The target was a TF-B3 domain-containing protein from Saliceae.

Target sequence, possibly a single domain of the protein: MYRRPIFTKILSRTDVKHRMTIPMESFNVFQIPQGKHSKRFVFIDMIDTGRPWSFRCSTRKKDVYPKPVFSSGWIKYVRRKGLREGDQVSFFFVEKDGEEGLRFGVQAQKKLRLLGKDCWTTPF

Starting nanobody, numbered sequentially rather than by an antibody scheme: EVQLVESGGGLVQPGRSLTLSCAASGFTVSTNPVGWYRQAPGKQRELVAAIFQGFTLLADSVKGRFTISRDNAKNSIYLQMNSLRPEDTALYYCAAEDAITGYIYWGQGTQVTVSS

However plausible they look, the structures and binding effects reported here were all computed, and none was measured.

Variant 1 changed the nanobody by F52G in CDR2 and by A95F and I104W in CDR3. The starting design, which served as the first baseline, could not be placed reliably on the target, so what the old residues touched was unknown. The variant scored below the baseline and was dropped. Its own placement was also uncertain. Removing a ring from one loop while adding bulky rings to another may have distorted the binding face, but no single mutation could be blamed.

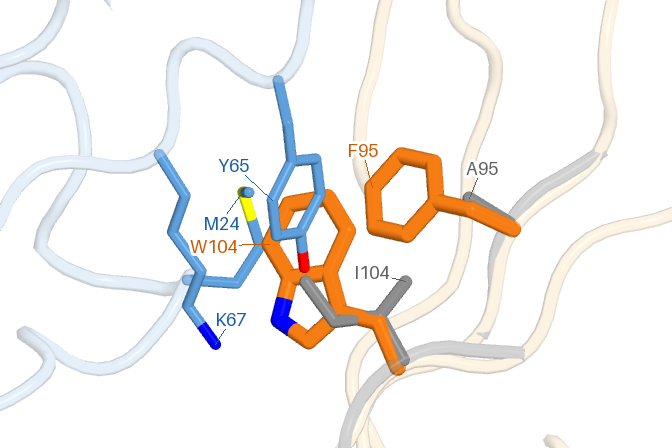
Binder I104W and A95F near target M24, Y65 and K67, with the old binder laid onto the new pose, old side chains in gray, new ones in orange and target residues in blue. Here and below, any dashes link polar atoms that lie close in one sampled model; the text counts only contacts that most of the models share.

Variant 2 put Q53R, G54R and L58Y into CDR2, at positions with no established partners. It scored about level with the baseline and was not kept. No dependable binding mode emerged, so contacts could not explain why the added positive charge and aromatic ring made so little net difference.

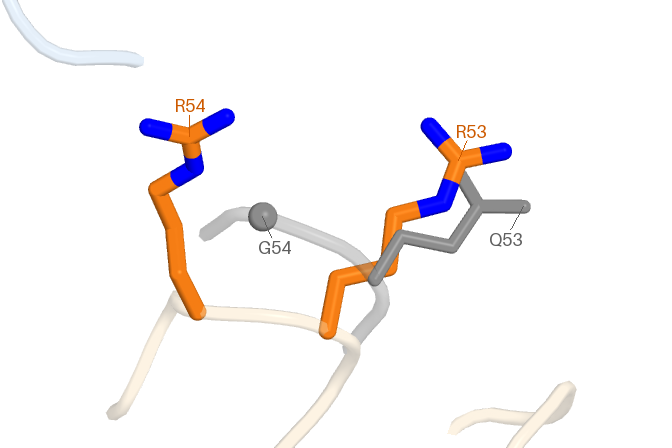
Binder G54R and Q53R, with no target residue close enough to be drawn.

Variant 3 combined F52I and L57E in CDR2 with I104T in CDR3, replacing hydrophobic residues whose contacts were unknown. The set was computed to be unfavorable, and the pose stayed unresolved. Glutamate and threonine are harder to bury than leucine and isoleucine, so lost nonpolar surface was one possible cause. The missing ring at position 52 was another.

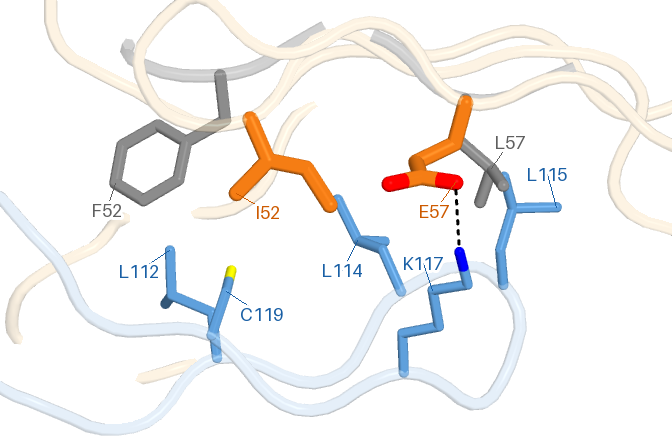
Binder L57E and F52I with target L112, L114, L115, K117 and C119, the old binder overlaid on the new pose.

Variant 4 carried V34I in CDR1, F52Y in CDR2 and I104L in CDR3. None of the original residues had assignable contacts. The mutations were predicted to be tolerated, with no real gain, and the baseline stood. Although the interface remained undefined, the result made chemical sense, since aliphatic residues stayed aliphatic and position 52 stayed aromatic.

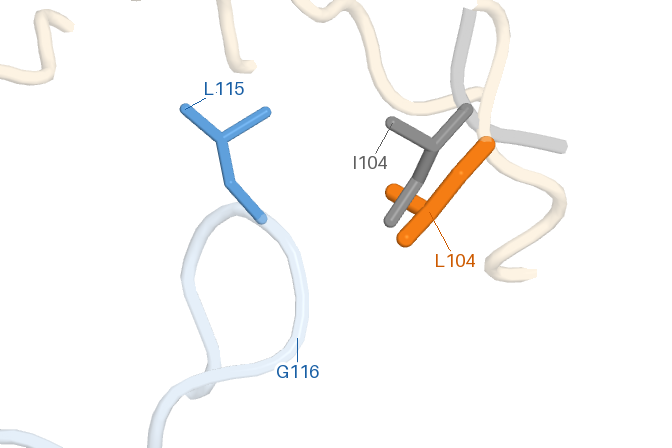
Binder I104L beside target L115 and G116.

Variant 5 introduced P33L and G35A in CDR1 and F52L in CDR2, again without known contacts for the old residues. It was expected to be a weaker binder than the baseline and had no trustworthy pose. Proline restricts the backbone and glycine leaves room for its neighbors, so replacing them might have altered the local shape. This variant also gave up the aromatic ring at 52.

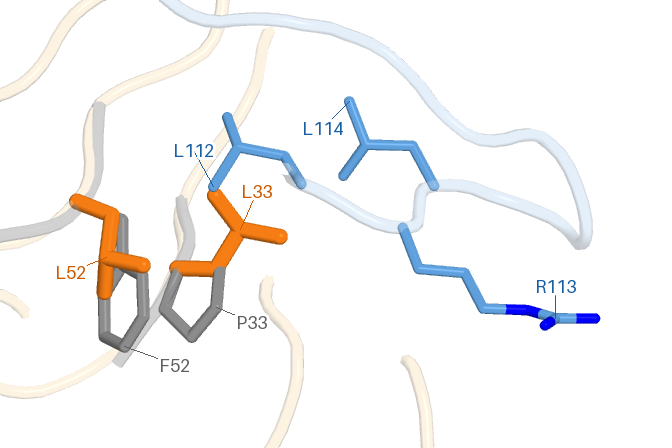
Binder P33L and F52L near target L112, R113 and L114, the old binder superimposed on the new pose.

Variant 6 paired F55Y in CDR2 with E97Y in CDR3. The partners of the original phenylalanine and glutamate were undetermined. The pair was predicted to be damaging, and no reliable contacts accounted for it. Exchanging a carboxylate for a large ring was chemically more drastic than adding a hydroxyl at 55, though the two effects were not separated.

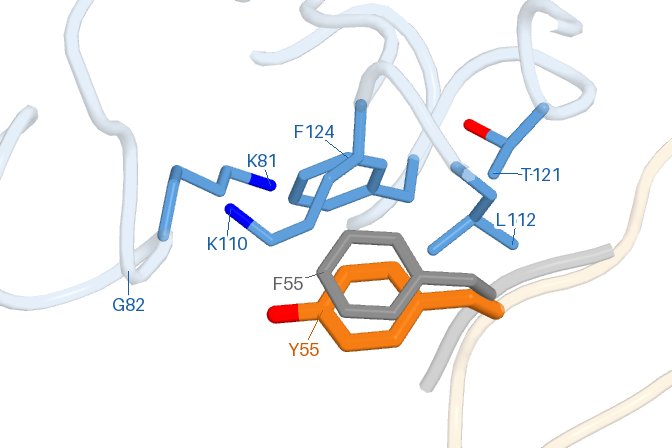
Binder F55Y among target K81, G82, K110, L112, T121 and F124, the old binder laid onto the new pose.

Variant 7 made G35I in CDR1, L57I in CDR2 and A95R in CDR3, where no target contacts had been established. It scored below the baseline, with its position on the target still in doubt. Two very small residues had become large ones, one of them charged, which may have crowded the nanobody's own surface.

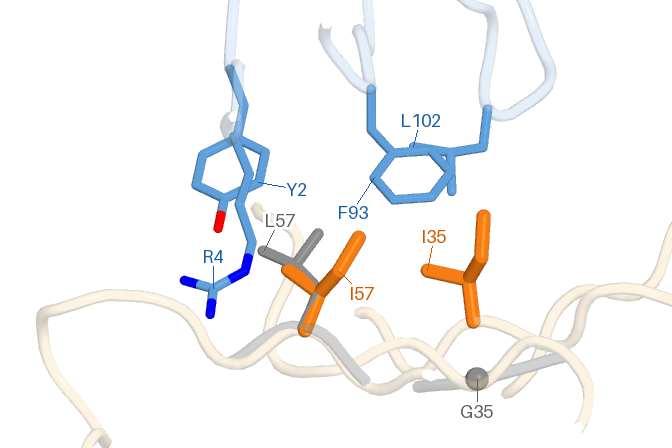
Binder L57I and G35I with target Y2, R4, F93 and L102, the old binder overlaid on the new pose.

Variant 8 brought together V34A in CDR1, A50K in CDR2 and A96L in CDR3. What these positions originally faced was unclear. The combination was computed to be unfavorable and gave no credible complex. Changed packing within the nanobody, or a long charged lysine in a space suited to alanine, could have been responsible.

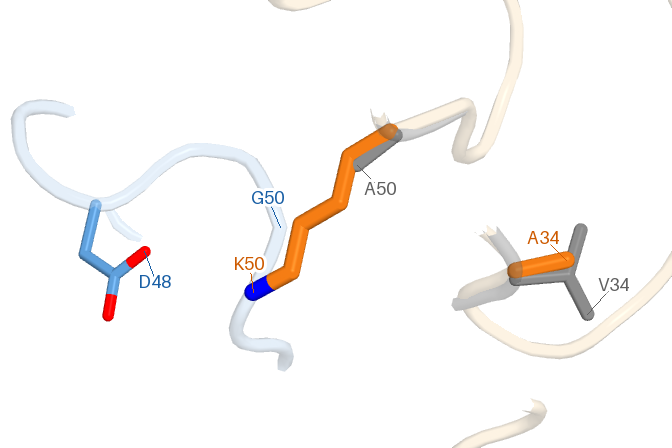
Binder A50K and V34A near target D48 and G50, the old binder superimposed on the new pose.

Variant 9 joined F55Y in CDR2 to A95V and A96V in CDR3, all at sites without defined partners. It was predicted to bind about as well as the baseline and was set aside, its pose unsettled. Tyrosine at 55 was acceptable in this company, which cast some suspicion on E97Y in variant 6 without isolating it.

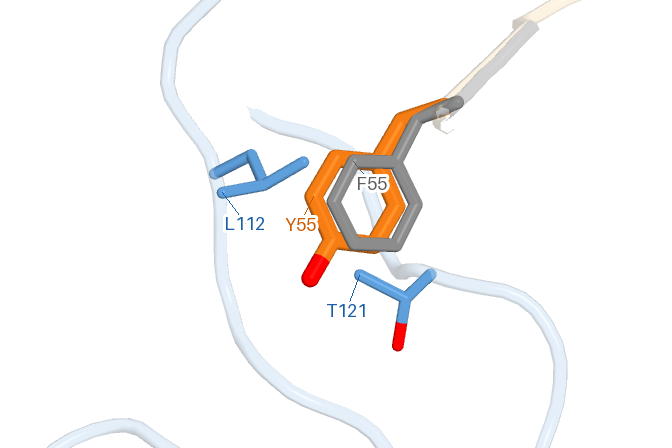
Binder F55Y next to target L112 and T121.

Variant 10 altered adjacent CDR3 residues through D98S and A99V. Neither had a known contact. The change was computed to be roughly neutral and was not carried forward. There was still no firm pose to interpret, but the result suggested that the negative charge at 98 was dispensable in this setting.

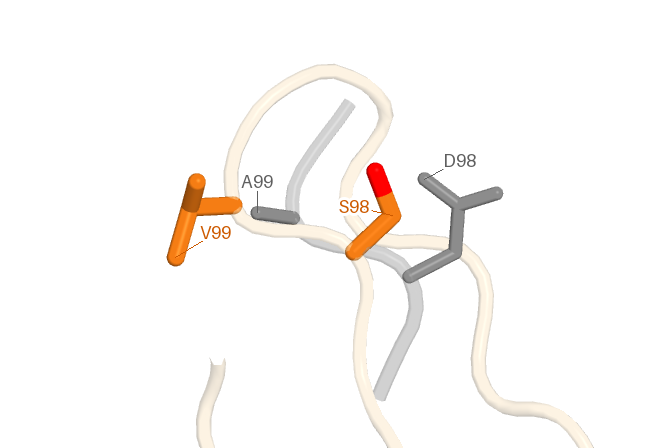
Binder D98S and A99V, with no target residue near enough to appear.

Variant 11 used F55V in CDR2 and E97M in CDR3, replacing residues whose interactions could not be assigned. A weaker binder was expected, and the model offered no dependable contacts to say why. Both variants that removed the binder's E97 had now fallen below the baseline, although here the loss of the ring at 55 was an equally reasonable explanation.

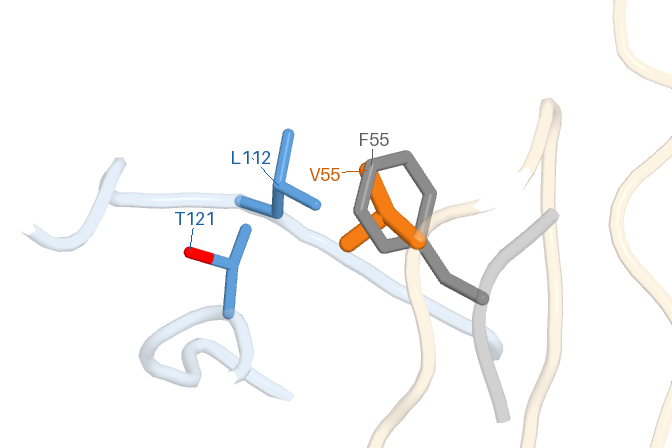
Binder F55V beside target L112 and T121.

Variant 12 combined P33V in CDR1 with A95F in CDR3. The old proline and alanine had no identifiable partners. The pair was predicted to be damaging, and the binding geometry remained ambiguous. As in variants 1 and 7, a large side chain at 95 accompanied the decline, hinting that space there was limited.

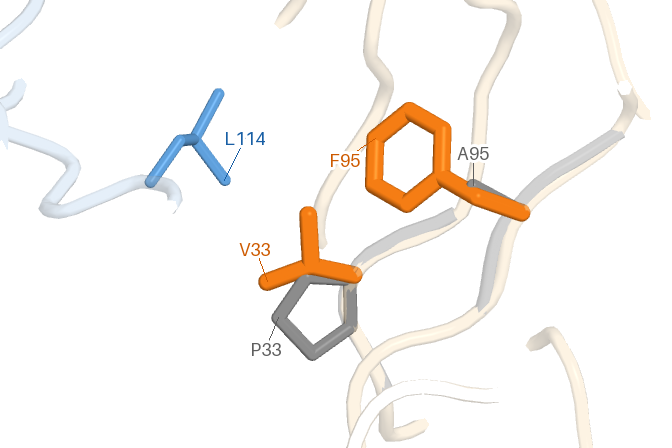
Binder P33V and A95F near target L114, the old binder laid onto the new pose.

Variant 13 made P33V and A95V at the same two sites, whose original contacts were still unknown. It scored about the same as the baseline, which stayed in place, and it too lacked a reliable pose. Because it differed from variant 12 only at 95, the comparison showed that valine was predicted to be tolerated better there than phenylalanine, probably because it is smaller.

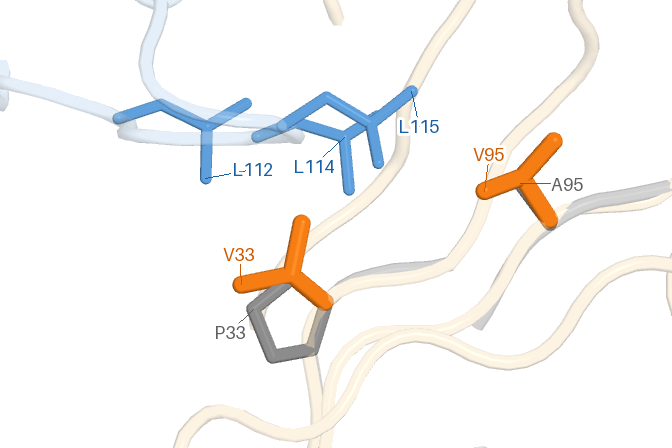
Binder P33V and A95V with target L112, L114 and L115, the old binder overlaid on the new pose.

Variant 14 placed G35V in CDR1 and I104R in CDR3, with no contact information for either old residue. It was computed to be unfavorable and could not be docked with confidence. Every replacement of the binder's G35 had come in a lower-scoring variant, consistent with a need for a tiny residue. A charge in place of the hydrophobic I104 might also have contributed.

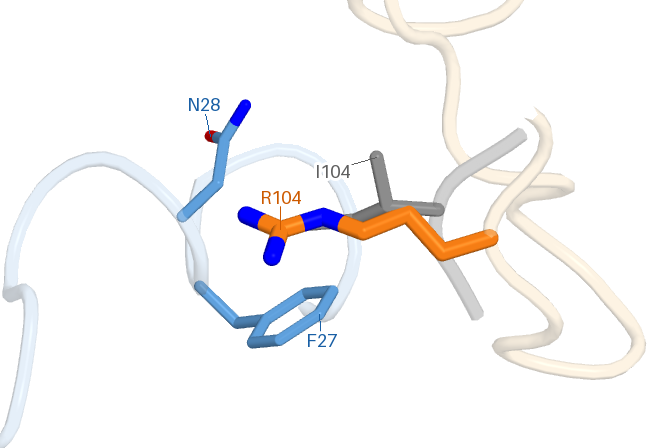
Binder I104R near target F27 and N28, the old binder superimposed on the new pose.

Variant 15 carried L57F in CDR2 and G102K in CDR3. Neither original residue had an established partner. It scored far above the starting design and became the baseline, with both mutations retained.

The complex was now defined well enough to read. The binder's F57 packed against C119 in a target strand, while the binder's K102 made no consistent contact. A phenyl ring offers a broad, polarizable face that suits a sulfur-containing side chain, and it may have helped seat CDR2 against that strand. L57F was therefore the likelier source of the gain, but it was never tested alone, and G102K could have acted through loop shape or overall charge.

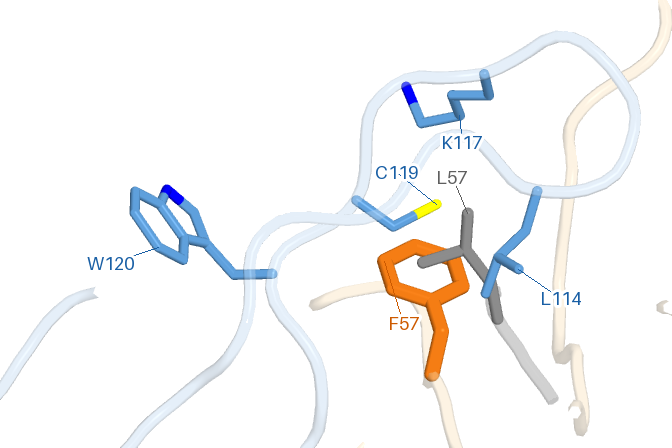
Binder L57F with target L114, K117, C119 and W120.

Variant 16 added F52Y, G54R and L58Y to CDR2 of that baseline. Beforehand, F52 rested against target L114, G54 had no persistent partner, and L58 lay against target T122. The variant was expected to be a stronger binder and became the new baseline, carrying all three mutations forward.

Y52 preserved the packing on target L114. R54 formed a hydrogen bond to the backbone of K81, in a target helix, and also leaned on target F124. Y58 only grazed target T122. Arginine can donate hydrogen bonds from its tip while laying its long side chain against a ring, so R54 offered the most direct explanation, though it was not isolated. G54R and L58Y had brought no gain in variant 2, nor F52Y in variant 4. Their value may have depended on CDR2 already being seated, or on the mutations that accompanied them.

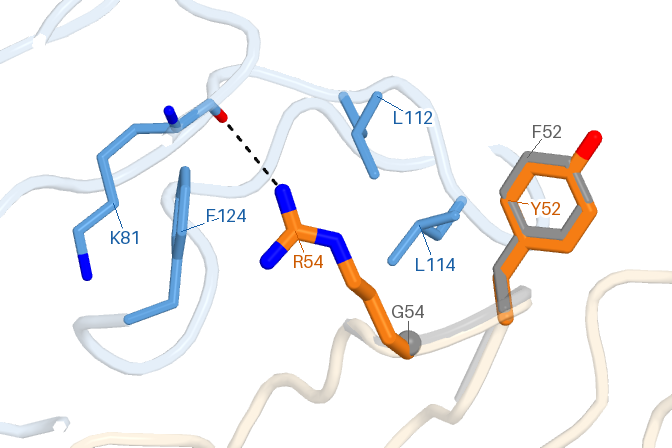
Binder F52Y and G54R among target K81, L112, L114 and F124.

Variant 17 made F55I and Y58S in CDR2. In the baseline, F55 nestled among target K110, L112, T121 and F124, and Y58 made only glancing contact with target T122. The pair was predicted to be severely damaging and was rejected.

I55 still reached target L112 and T121 but lost K110 and F124, and S58 held no lasting contact. The losses also spread to unchanged residues. The binder's R54 gave up both its hydrogen bond to target K81 and its packing on F124, and the binder's P33 came away from target L115. The shorter, branched isoleucine probably could not span the patch covered by the ring, letting the interface shift. This agreed with the decline of the F55V variant and the tolerance of F55Y in variant 9, although a contribution from Y58S could not be excluded.

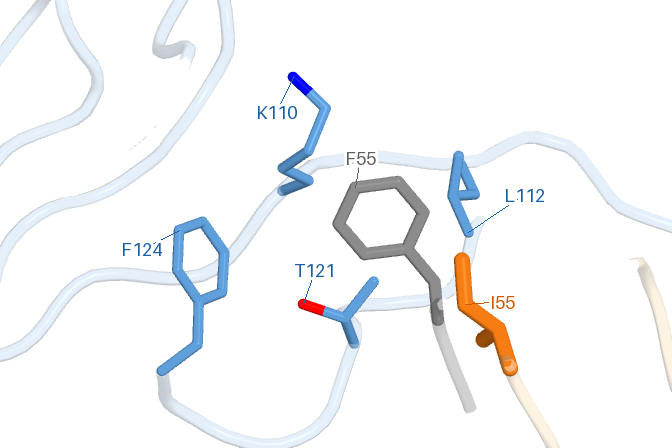
Binder F55I with target K110, L112, T121 and F124.

The best design overall was variant 16, which differed from the start by F52Y, G54R, L57F, L58Y and G102K. It scored far above the starting nanobody, and its interface was predicted with confidence.

Final sequence: EVQLVESGGGLVQPGRSLTLSCAASGFTVSTNPVGWYRQAPGKQRELVAAIYQRFTFYADSVKGRFTISRDNAKNSIYLQMNSLRPEDTALYYCAAEDAITKYIYWGQGTQVTVSS

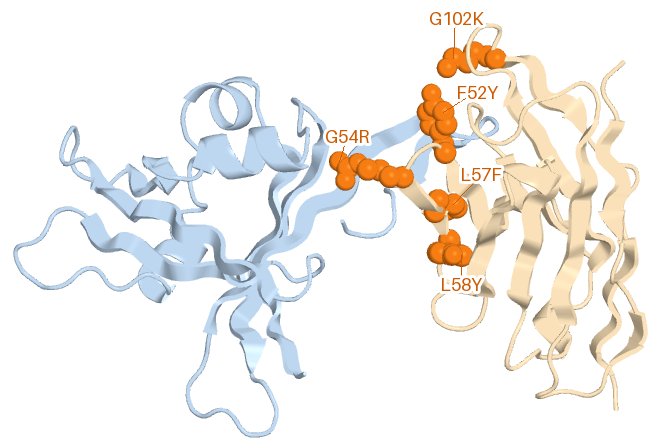
The whole final complex, with the target in pale blue, the binder in pale orange and the side chains that differ from the start as orange spheres.

The predictions favored a binder that covered the target's strands and loops from K110 to F124, with CDR2 supplying aromatic side chains. The binder's F55 lay across target K110, L112, T121 and F124, its F57 against target K117 and C119, and its Y52 against target L114. Every variant that introduced a nonaromatic residue at one of these positions scored lower, always with other mutations present. Polar contacts complemented the rings. The binder's T56, which was never varied, hydrogen-bonded to target T122 through both backbone and side chain, and a long hydrogen-bond donor at 54 reached the backbone of target K81.

The other focus was target L114 and L115. The binder's P33 touched both leucines, its A50 met L114, and its L47, A95, E97 and I104 gathered around L115, with L47 also reaching target K117. The backbone of target L115 was hydrogen-bonded by the binder's E97 and framework Y37. In this region the predictions favored keeping those hydrogen-bonding groups, compact residues at 33, 50 and 95, glycine at 35, and isoleucine or leucine at 104. The clearest thing to avoid was bulk at 95, where phenylalanine and valine were compared directly. On the less certain evidence of combined mutations, the predictions also disfavored charges at 50, 57 or 104, replacement of E97, and removal of the rings at 52 and 55.